# A nanobody against a GIY-YIG nuclease family protein

The target is a GIY-YIG nuclease family protein from Alphaproteobacteria.

Target sequence: MDRQERKAAVAAYKERKPAWGVYAIICAATGEAWVGSSLRVDTQKNRIWFELGLGKSPHAALQAAWNQHGGSVFRFEELERLREDFPELERDDELKKRQALWQSRLQASAV

Starting nanobody, numbered sequentially along its chain: QVQLVESGGGLVQAGGSLRLSCAASGSIYNILSMGWYRQAPGKQREVVATSVGRNLTFYADSVKGRFTISRDNDKNTVDLQMNNLKPEDTADYYCRAFIRESPNDLYPYWGQGTQVTVSS

In silico complex, binder last:
């Protein structure tokens, strides 16, 4: 492995950092918000926007708002991340706890 | 603690104009969105116009072409220019904002409201 290949491998490894976090989807037309959690919050928007664009979101209220108002009035907001060294065994419970706190703060539905 | 304060409401004849203003003050890291809502007596509160992020705006169909929302991120204000007012625009108008007090503290806020009365 030459020096450039080794540098690329190190960069790719660093880019695989955990991105465990909580996010919001906000509809500007209604003021409504939805809060969820993700193991890859850094790429979660792409997956959600793709599903909504196909009309295939598992979240009926979110899909209905998207269809009625158009995707251009929606914003994806990363709310927070767990620290990179957070214990994996505690991850799911902590994400649930933080999602519930953000749902309360934003008066938001779950997704 | 963050506060939203509305101003600019009042009594105006049909066809007239008003400009509403809402200023956010307090411990503000940034503002995700600001907007205007209204509630007529006996009716549900409805969205009038919103400004999200830098470039995204929305208007209710009933106000398109007559109302213009504008936001000043340096002053943390949102204005609603209301032209060609109609009696059906009579309502309490409320400012709403989603504001970060710190990088991880995003909260919804409401103002206390300002009354707009449009006489025929």
């Amino acid at each position: 492995m030459d020096r450039q290949e080794r540098k690329a491998a190190v960069a790719a490894y660093k880019e695989r950092k955990p991105a465990w976090g909580v996010y919001a989807i906000i509809c500007a037309a209604t003021g409504e918000a939805w809060v969820g959690s993700s193991l890859r919050v850094d790429t979660q928007k792409n997956r959600i926007w793709f599903e909504l664009g196909l009309g295939k979101s598992p979240h009926a209220a979110l899909q209905a708002a998207w269809n009625q108002h158009g995707g251009s009035v929606f914003r994806f907001e990363e709310l927070e991340r767990l620290r990179e060294d957070f214990p994996e065994l505690e991850r799911d419970d902590e994400l649930k706890k933080r999602q519930a706190l953000w749902q309360s703060r934003l008066q938001a539905s779950a997704v | 603690q963050v506060q939203l304060v509305e101003s600019g409401g009042g009594l105006v004849q049909a066809g007239g104009s008003l400009r509403l203003s809402c200023a956010a003050s307090g411990s503000i890291y940034n503002i995700l969105s600001m907007g205007w809502y209204r509630q007529a007596p006996g009716k549900q509160r409805e969205v009038v116009a919103t400004s999200v992020g830098r470039n995204l705006t929305f208007y209710a169909d009933s106000v398109k072409g007559r109302f213009t929302i504008s936001r000043d991120n340096d002053k943390n204000t949102v204005d609603l220019q209301m032209n060609n007012l109609k009696p059906e625009d009579t309502a309490d108008y409320y400012c709403r904002a989603f504001i970060r007090e710190s990088p991880n503290d995003l909260y919804p806020y409401w103002g206390q409201g300002t009354q707009v009365t449009v006489s025929s």

Every structure and every shift in binding described here comes from computation, not measurement.

## The CDR3 loop and its neighbours

Q: Round 1 makes Y107M in the binder's CDR3. What happens?

A: Computed binding stays about level, so the starting design remains the template, the best design so far. Methionine still lies against target Arg105 but lacks tyrosine's hydrogen bond to it, suggesting that this bond contributes little.

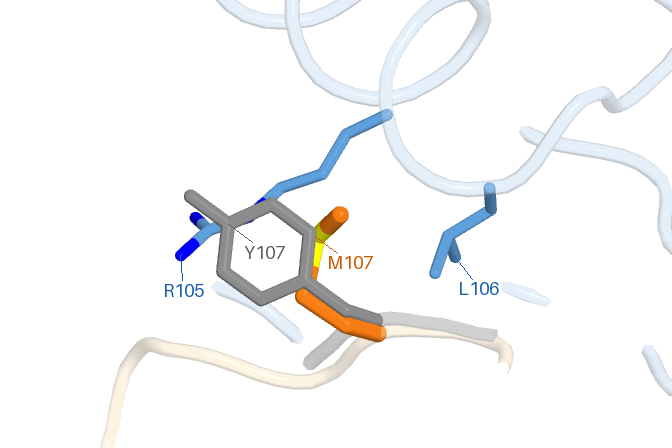
Y107M beside target Arg105 and Leu106, with the old side chain gray, the new one orange and the target blue. Each close-up shows one of several predicted models, with close polar atoms joined by dashes; only those that persist from model to model count as bonds in the text.

Q: How does L56Y+Y107E, spanning CDR2 and CDR3, fare in round 2?

A: It ranks far worse. In the template, binder Leu56 rests on target Ser72 and Val73. Glutamate might seem a natural partner for target Arg105, but the variant cannot be placed reliably, so no such pairing can be assumed.

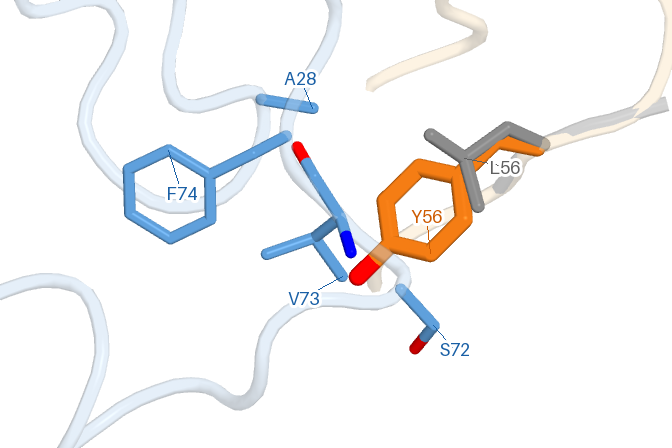
L56Y, overlaid on the template's pose, near target Ser72 and Val73.

Q: Round 3 enlarges side chains in both loops with T50F+L106W. What follows?

A: Computed binding goes down sharply. Binder Thr50 normally hydrogen-bonds to the backbone of target Ala28, while binder Leu106 sits against target Leu79, Trp102 and Leu106. Either ring might crowd its site, though the new arrangement is uncertain.

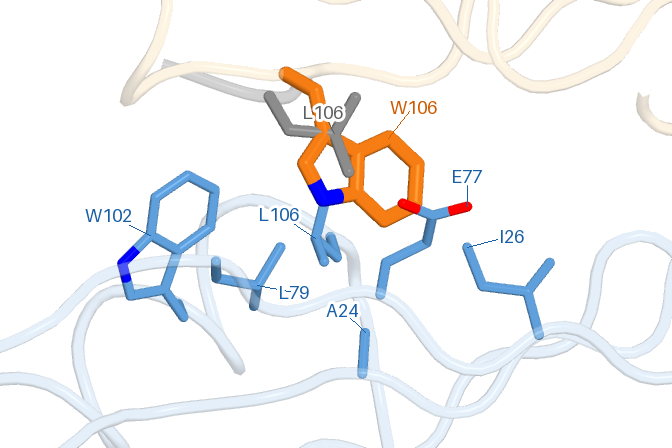
L106W among target Leu79, Trp102 and Leu106.

Q: What about L32I+G53V+L56F+F58L, across CDR1 and CDR2, in round 4?

A: It probably ranks worse, and the template stays. The original residues meet target Glu77, Ser72, Val73 and Ala29, with binder Gly53 just grazing target Arg75. Without a dependable model of the variant, the contacts offer no explanation.

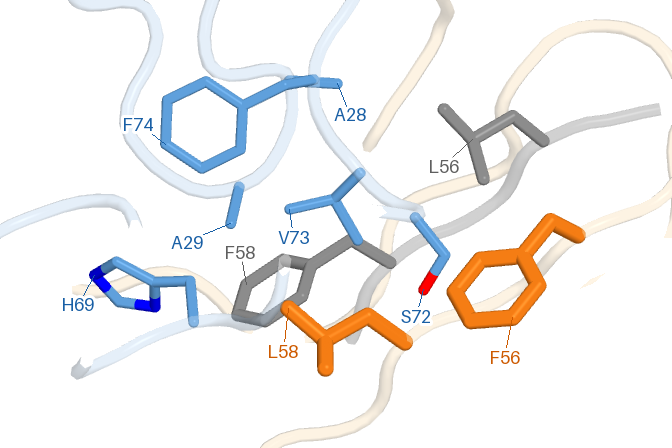
L56F+F58L near target Ala29, Ser72 and Val73.

## CDR1 and the target's strands

Q: Round 5 tries S33I in CDR1. Where does it score?

A: Above the template, which it replaces. Serine had no lasting contact, whereas isoleucine reaches target Ile26 and Ala28, plausibly burying nonpolar surface. Binder Tyr37 gains contacts with target Thr30 and Gly31, and binder Phe98 with target Ile26, although some CDR3 contacts with target Trp102 and Arg105 disappear.

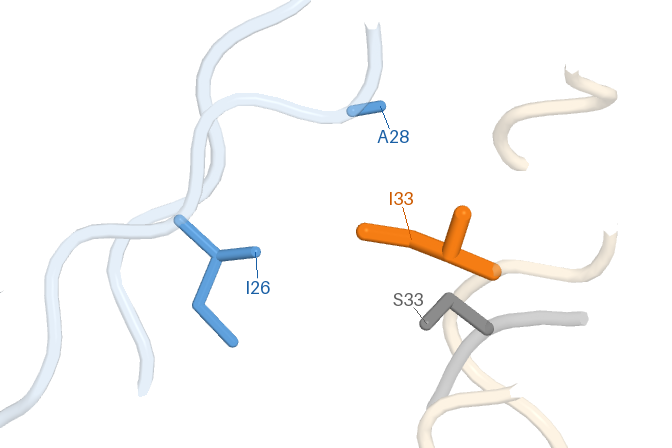
S33I beside target Ile26 and Ala28.

## CDR3 between helix and strands

Q: What does removing a CDR3 charge with D105N do in round 6?

A: Computed binding goes down. The salt bridge to Arg105 on the target's helix becomes a hydrogen bond. Since asparagine and aspartate are similar in shape, the negative charge is probably what matters.

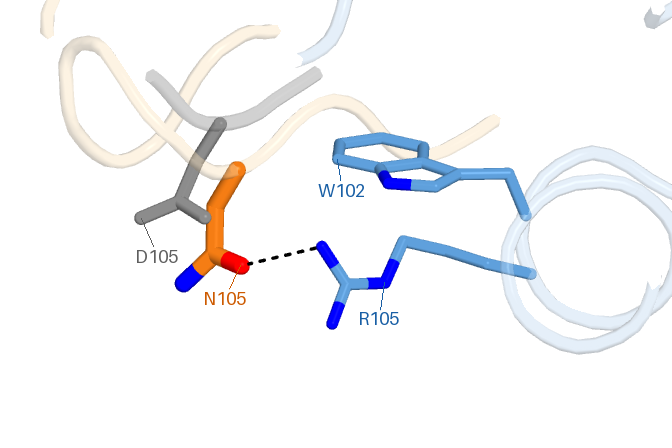
D105N beside target Trp102 and Arg105.

Q: Round 7 combines F58P+R100K+L106Q+Y107D. How does it rank?

A: Far worse, with no trustworthy placement. Among the template contacts at stake, binder Arg100 pairs with target Glu77 and hydrogen-bonds to the Glu78 backbone, while binder Phe58 covers target Ala29 and His69. No single substitution can be blamed.

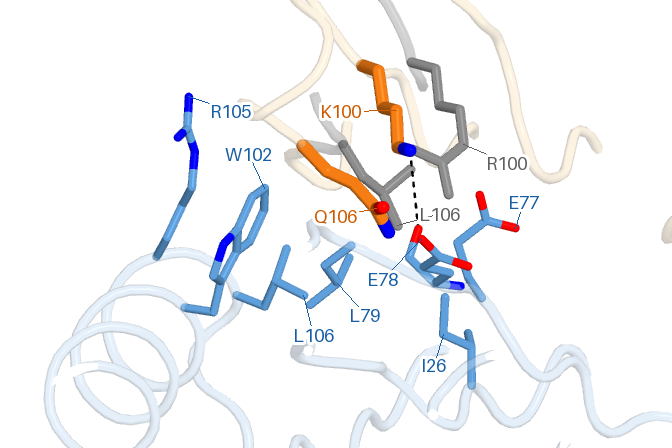
R100K+L106Q near target Glu77, Glu78 and Leu79.

Q: And if side chains shrink, as with I33S+F98A+D105G+Y107A in round 8?

A: The variant scores far below the template. Its position is unresolved, but it removes the groups that cover target Ile26 and engage target Arg105, so several losses may add up.

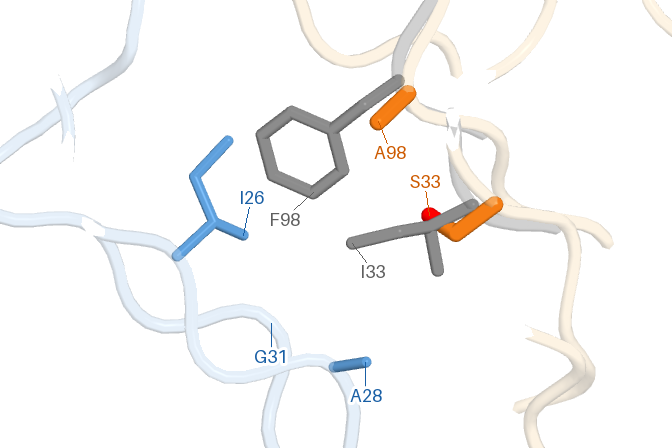
I33S+F98A, overlaid on the template's pose, with target Ile26, Ala28 and Gly31.

Q: Round 9 changes adjacent residues with L106T+Y107E. What is the result?

A: Computed binding drops steeply, and no clear pose emerges. Threonine may be too short and polar to replace binder Leu106 against target Leu79 and Leu106. However, Y107E also appeared in round 2 and could be responsible.

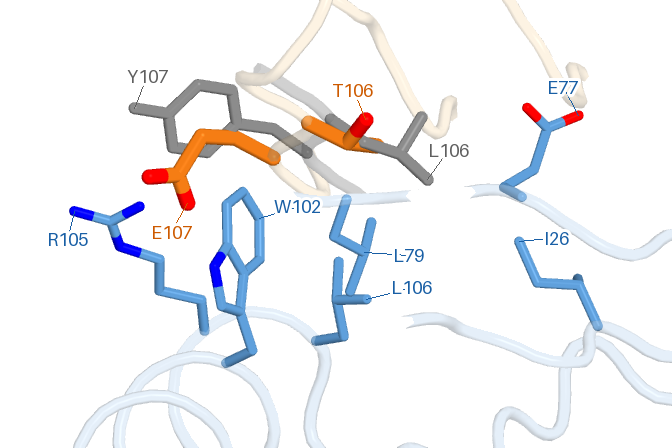
L106T+Y107E near target Leu79, Arg105 and Leu106.

Q: Where does F98T+N104S land in round 10?

A: Far below the template. Binder Phe98 lay against target Ile26 and Gly31, and threonine holds no stable contact. Binder position 104 only brushes the target before and after, making the missing ring the likelier cause.

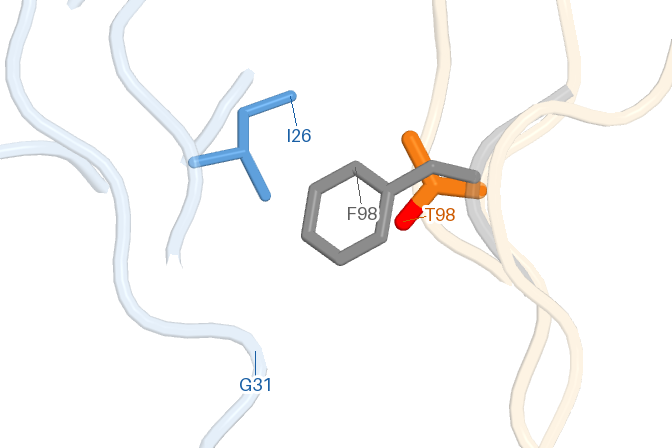
F98T beside target Ile26 and Gly31.

Q: Round 11 puts a different ring there with F98H. How does it compare?

A: It ranks far worse than the template. The model cannot settle its placement, but histidine is smaller and more polar than phenylalanine, suggesting that the patch around target Ile26 prefers a broad hydrophobic surface.

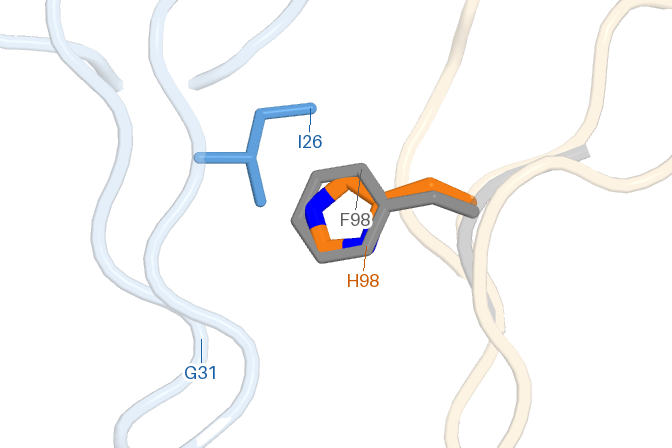
F98H beside target Ile26 and Gly31.

## CDR2 and CDR3 across the target's face

Q: What comes of V52I+P108N in round 12?

A: Computed binding goes up substantially, and both substitutions join S33I in the template. In CDR2, valine touched target Ala28 and Arg75, while the larger isoleucine touches Ala28 and Val73. In CDR3, asparagine keeps proline's contact with target Leu106 and adds a hydrogen bond to its backbone, which proline cannot donate. Either or both may drive the gain.

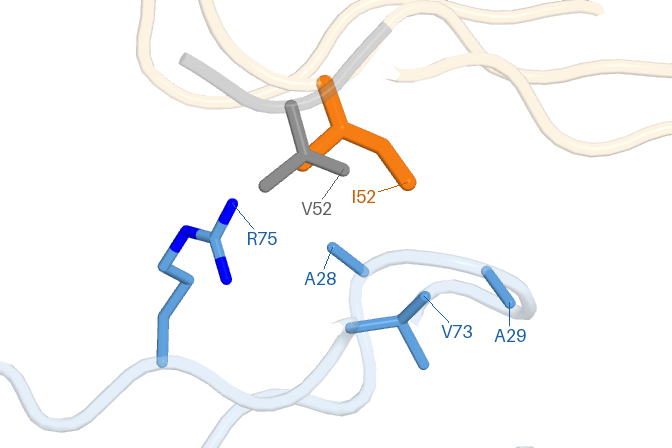
V52I among target Ala28, Val73 and Arg75.

Q: Round 13 stays within CDR2 with T50I+I52L. Which way does it go?

A: It scores far below the template, with an uncertain pose. Isoleucine lacks the hydroxyl with which binder Thr50 can bond to the backbone of target Ala28 and Ala29. Leucine's different branching might also fit less well against target Val73.

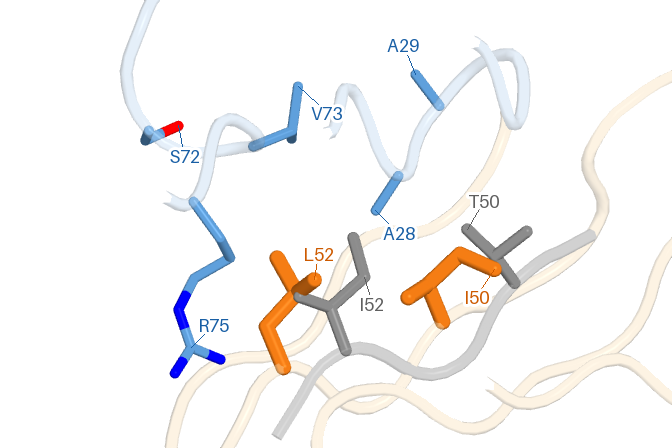
T50I+I52L near target Ala28, Ala29 and Val73.

Q: How does F58L+N104D+L106D+Y107L do in round 14?

A: It ranks far worse and cannot be positioned with confidence. Replacing binder Leu106 with aspartate would put a charge beside target Leu79 and Leu106, a plausible cost that cannot be separated from the other substitutions.

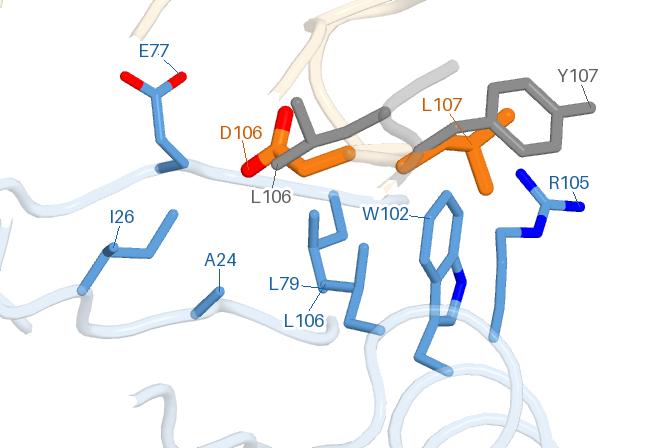
L106D+Y107L, overlaid on the template's pose, with target Leu79, Arg105 and Leu106.

## Around target Arg75 and Glu77

Q: Round 15 brings L32Y+R96L+D105L+Y107F, in CDR1 and CDR3. What is the net effect?

A: Computed binding falls a long way. Binder Tyr32 adds a hydrogen bond to target Glu77 and leans on target Arg75. But replacing binder Arg96 removes a hydrogen bond to the target Gly31 backbone, and replacing binder Asp105 removes the salt bridge to target Arg105. These losses probably outweigh the additions.

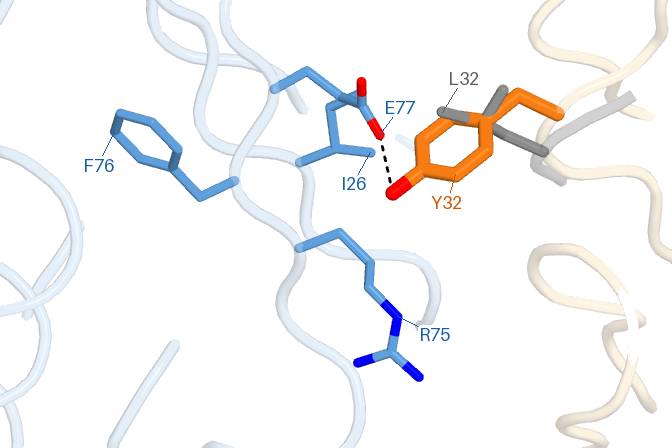
L32Y beside target Arg75 and Glu77.

Q: What does G53D+F98W produce in round 16?

A: A variant that ranks better and becomes the template. Binder Asp53 forms a salt bridge with target Arg75, where glycine had no consistent contact. Binder Trp98 stays on target Ile26 and trades Gly31 for Ala33 and Leu106. Charge pairing and a broader ring may both help, but neither is tested alone.

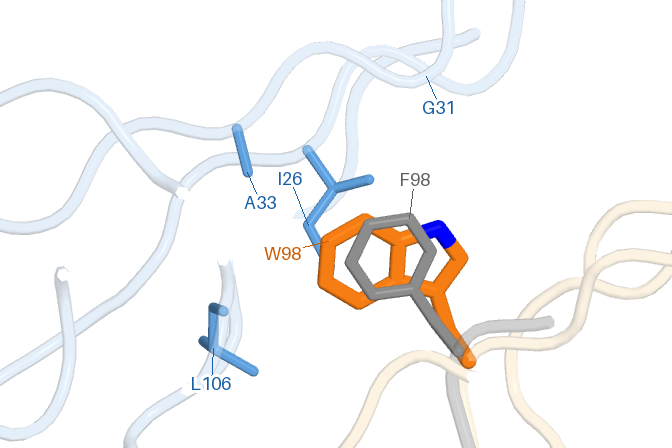
F98W among target Ile26, Gly31, Ala33 and Leu106.

Q: Round 17 applies R54D+L56I+F58V+R100W. How does it score?

A: Above the template, and all four substitutions are kept. Binder Asp54 pairs with target Arg75, which the former arginine may have repelled. Binder Ile56 settles onto target Ser72, and binder Val58 reaches target Val73 as well as Ala29. Binder Trp100 gives up arginine's salt bridge to target Glu77 but hydrogen-bonds to that residue and lies across it and Leu79. Their individual shares are unknown.

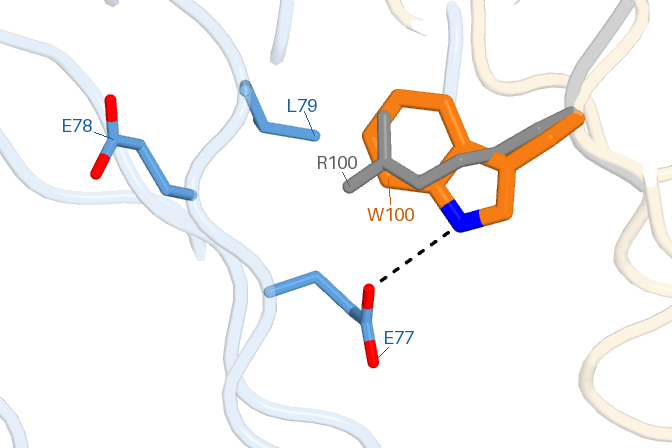
R100W beside target Glu77, Glu78 and Leu79.

## The whole interface

The best design carries S33I+V52I+G53D+R54D+L56I+F58V+F98W+R100W+P108N. It ranks far better than the start, and its interface is confidently predicted.

Final sequence: QVQLVESGGGLVQAGGSLRLSCAASGSIYNILIMGWYRQAPGKQREVVATSIDDNITVYADSVKGRFTISRDNDKNTVDLQMNNLKPEDTADYYCRAWIWESPNDLYNYWGQGTQVTVSS

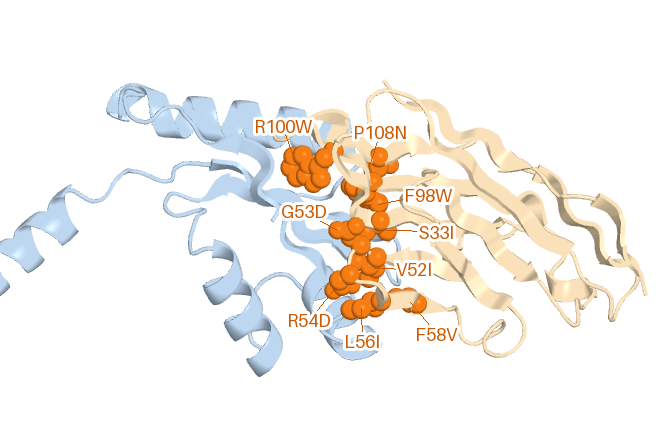
The final complex, with the target pale blue, the binder pale orange and side chains that differ from the start as orange spheres.

The predictions favor hydrophobic cover for target Ile26, supplied by isoleucine at binder position 33 and a large aromatic, phenylalanine or tryptophan, at 98. They also favor aspartate at binder position 105, facing target Arg105. Single substitutions support the importance of all three positions.

Other preferences rest on combined changes. In the binder, these are a negative charge at 53 or 54 near target Arg75, branched nonpolar residues at 52, 56 and 58 against the target's loops, tryptophan at 100 over target Glu77 and Leu79, and asparagine at 108 bonding to the target's backbone.

The predictions disfavor small or polar residues at binder position 98 and loss of the charge at 105. Binder Thr50, Arg96 and Leu106 also seem best retained, since every variant replacing one ranks far worse, though always alongside other substitutions.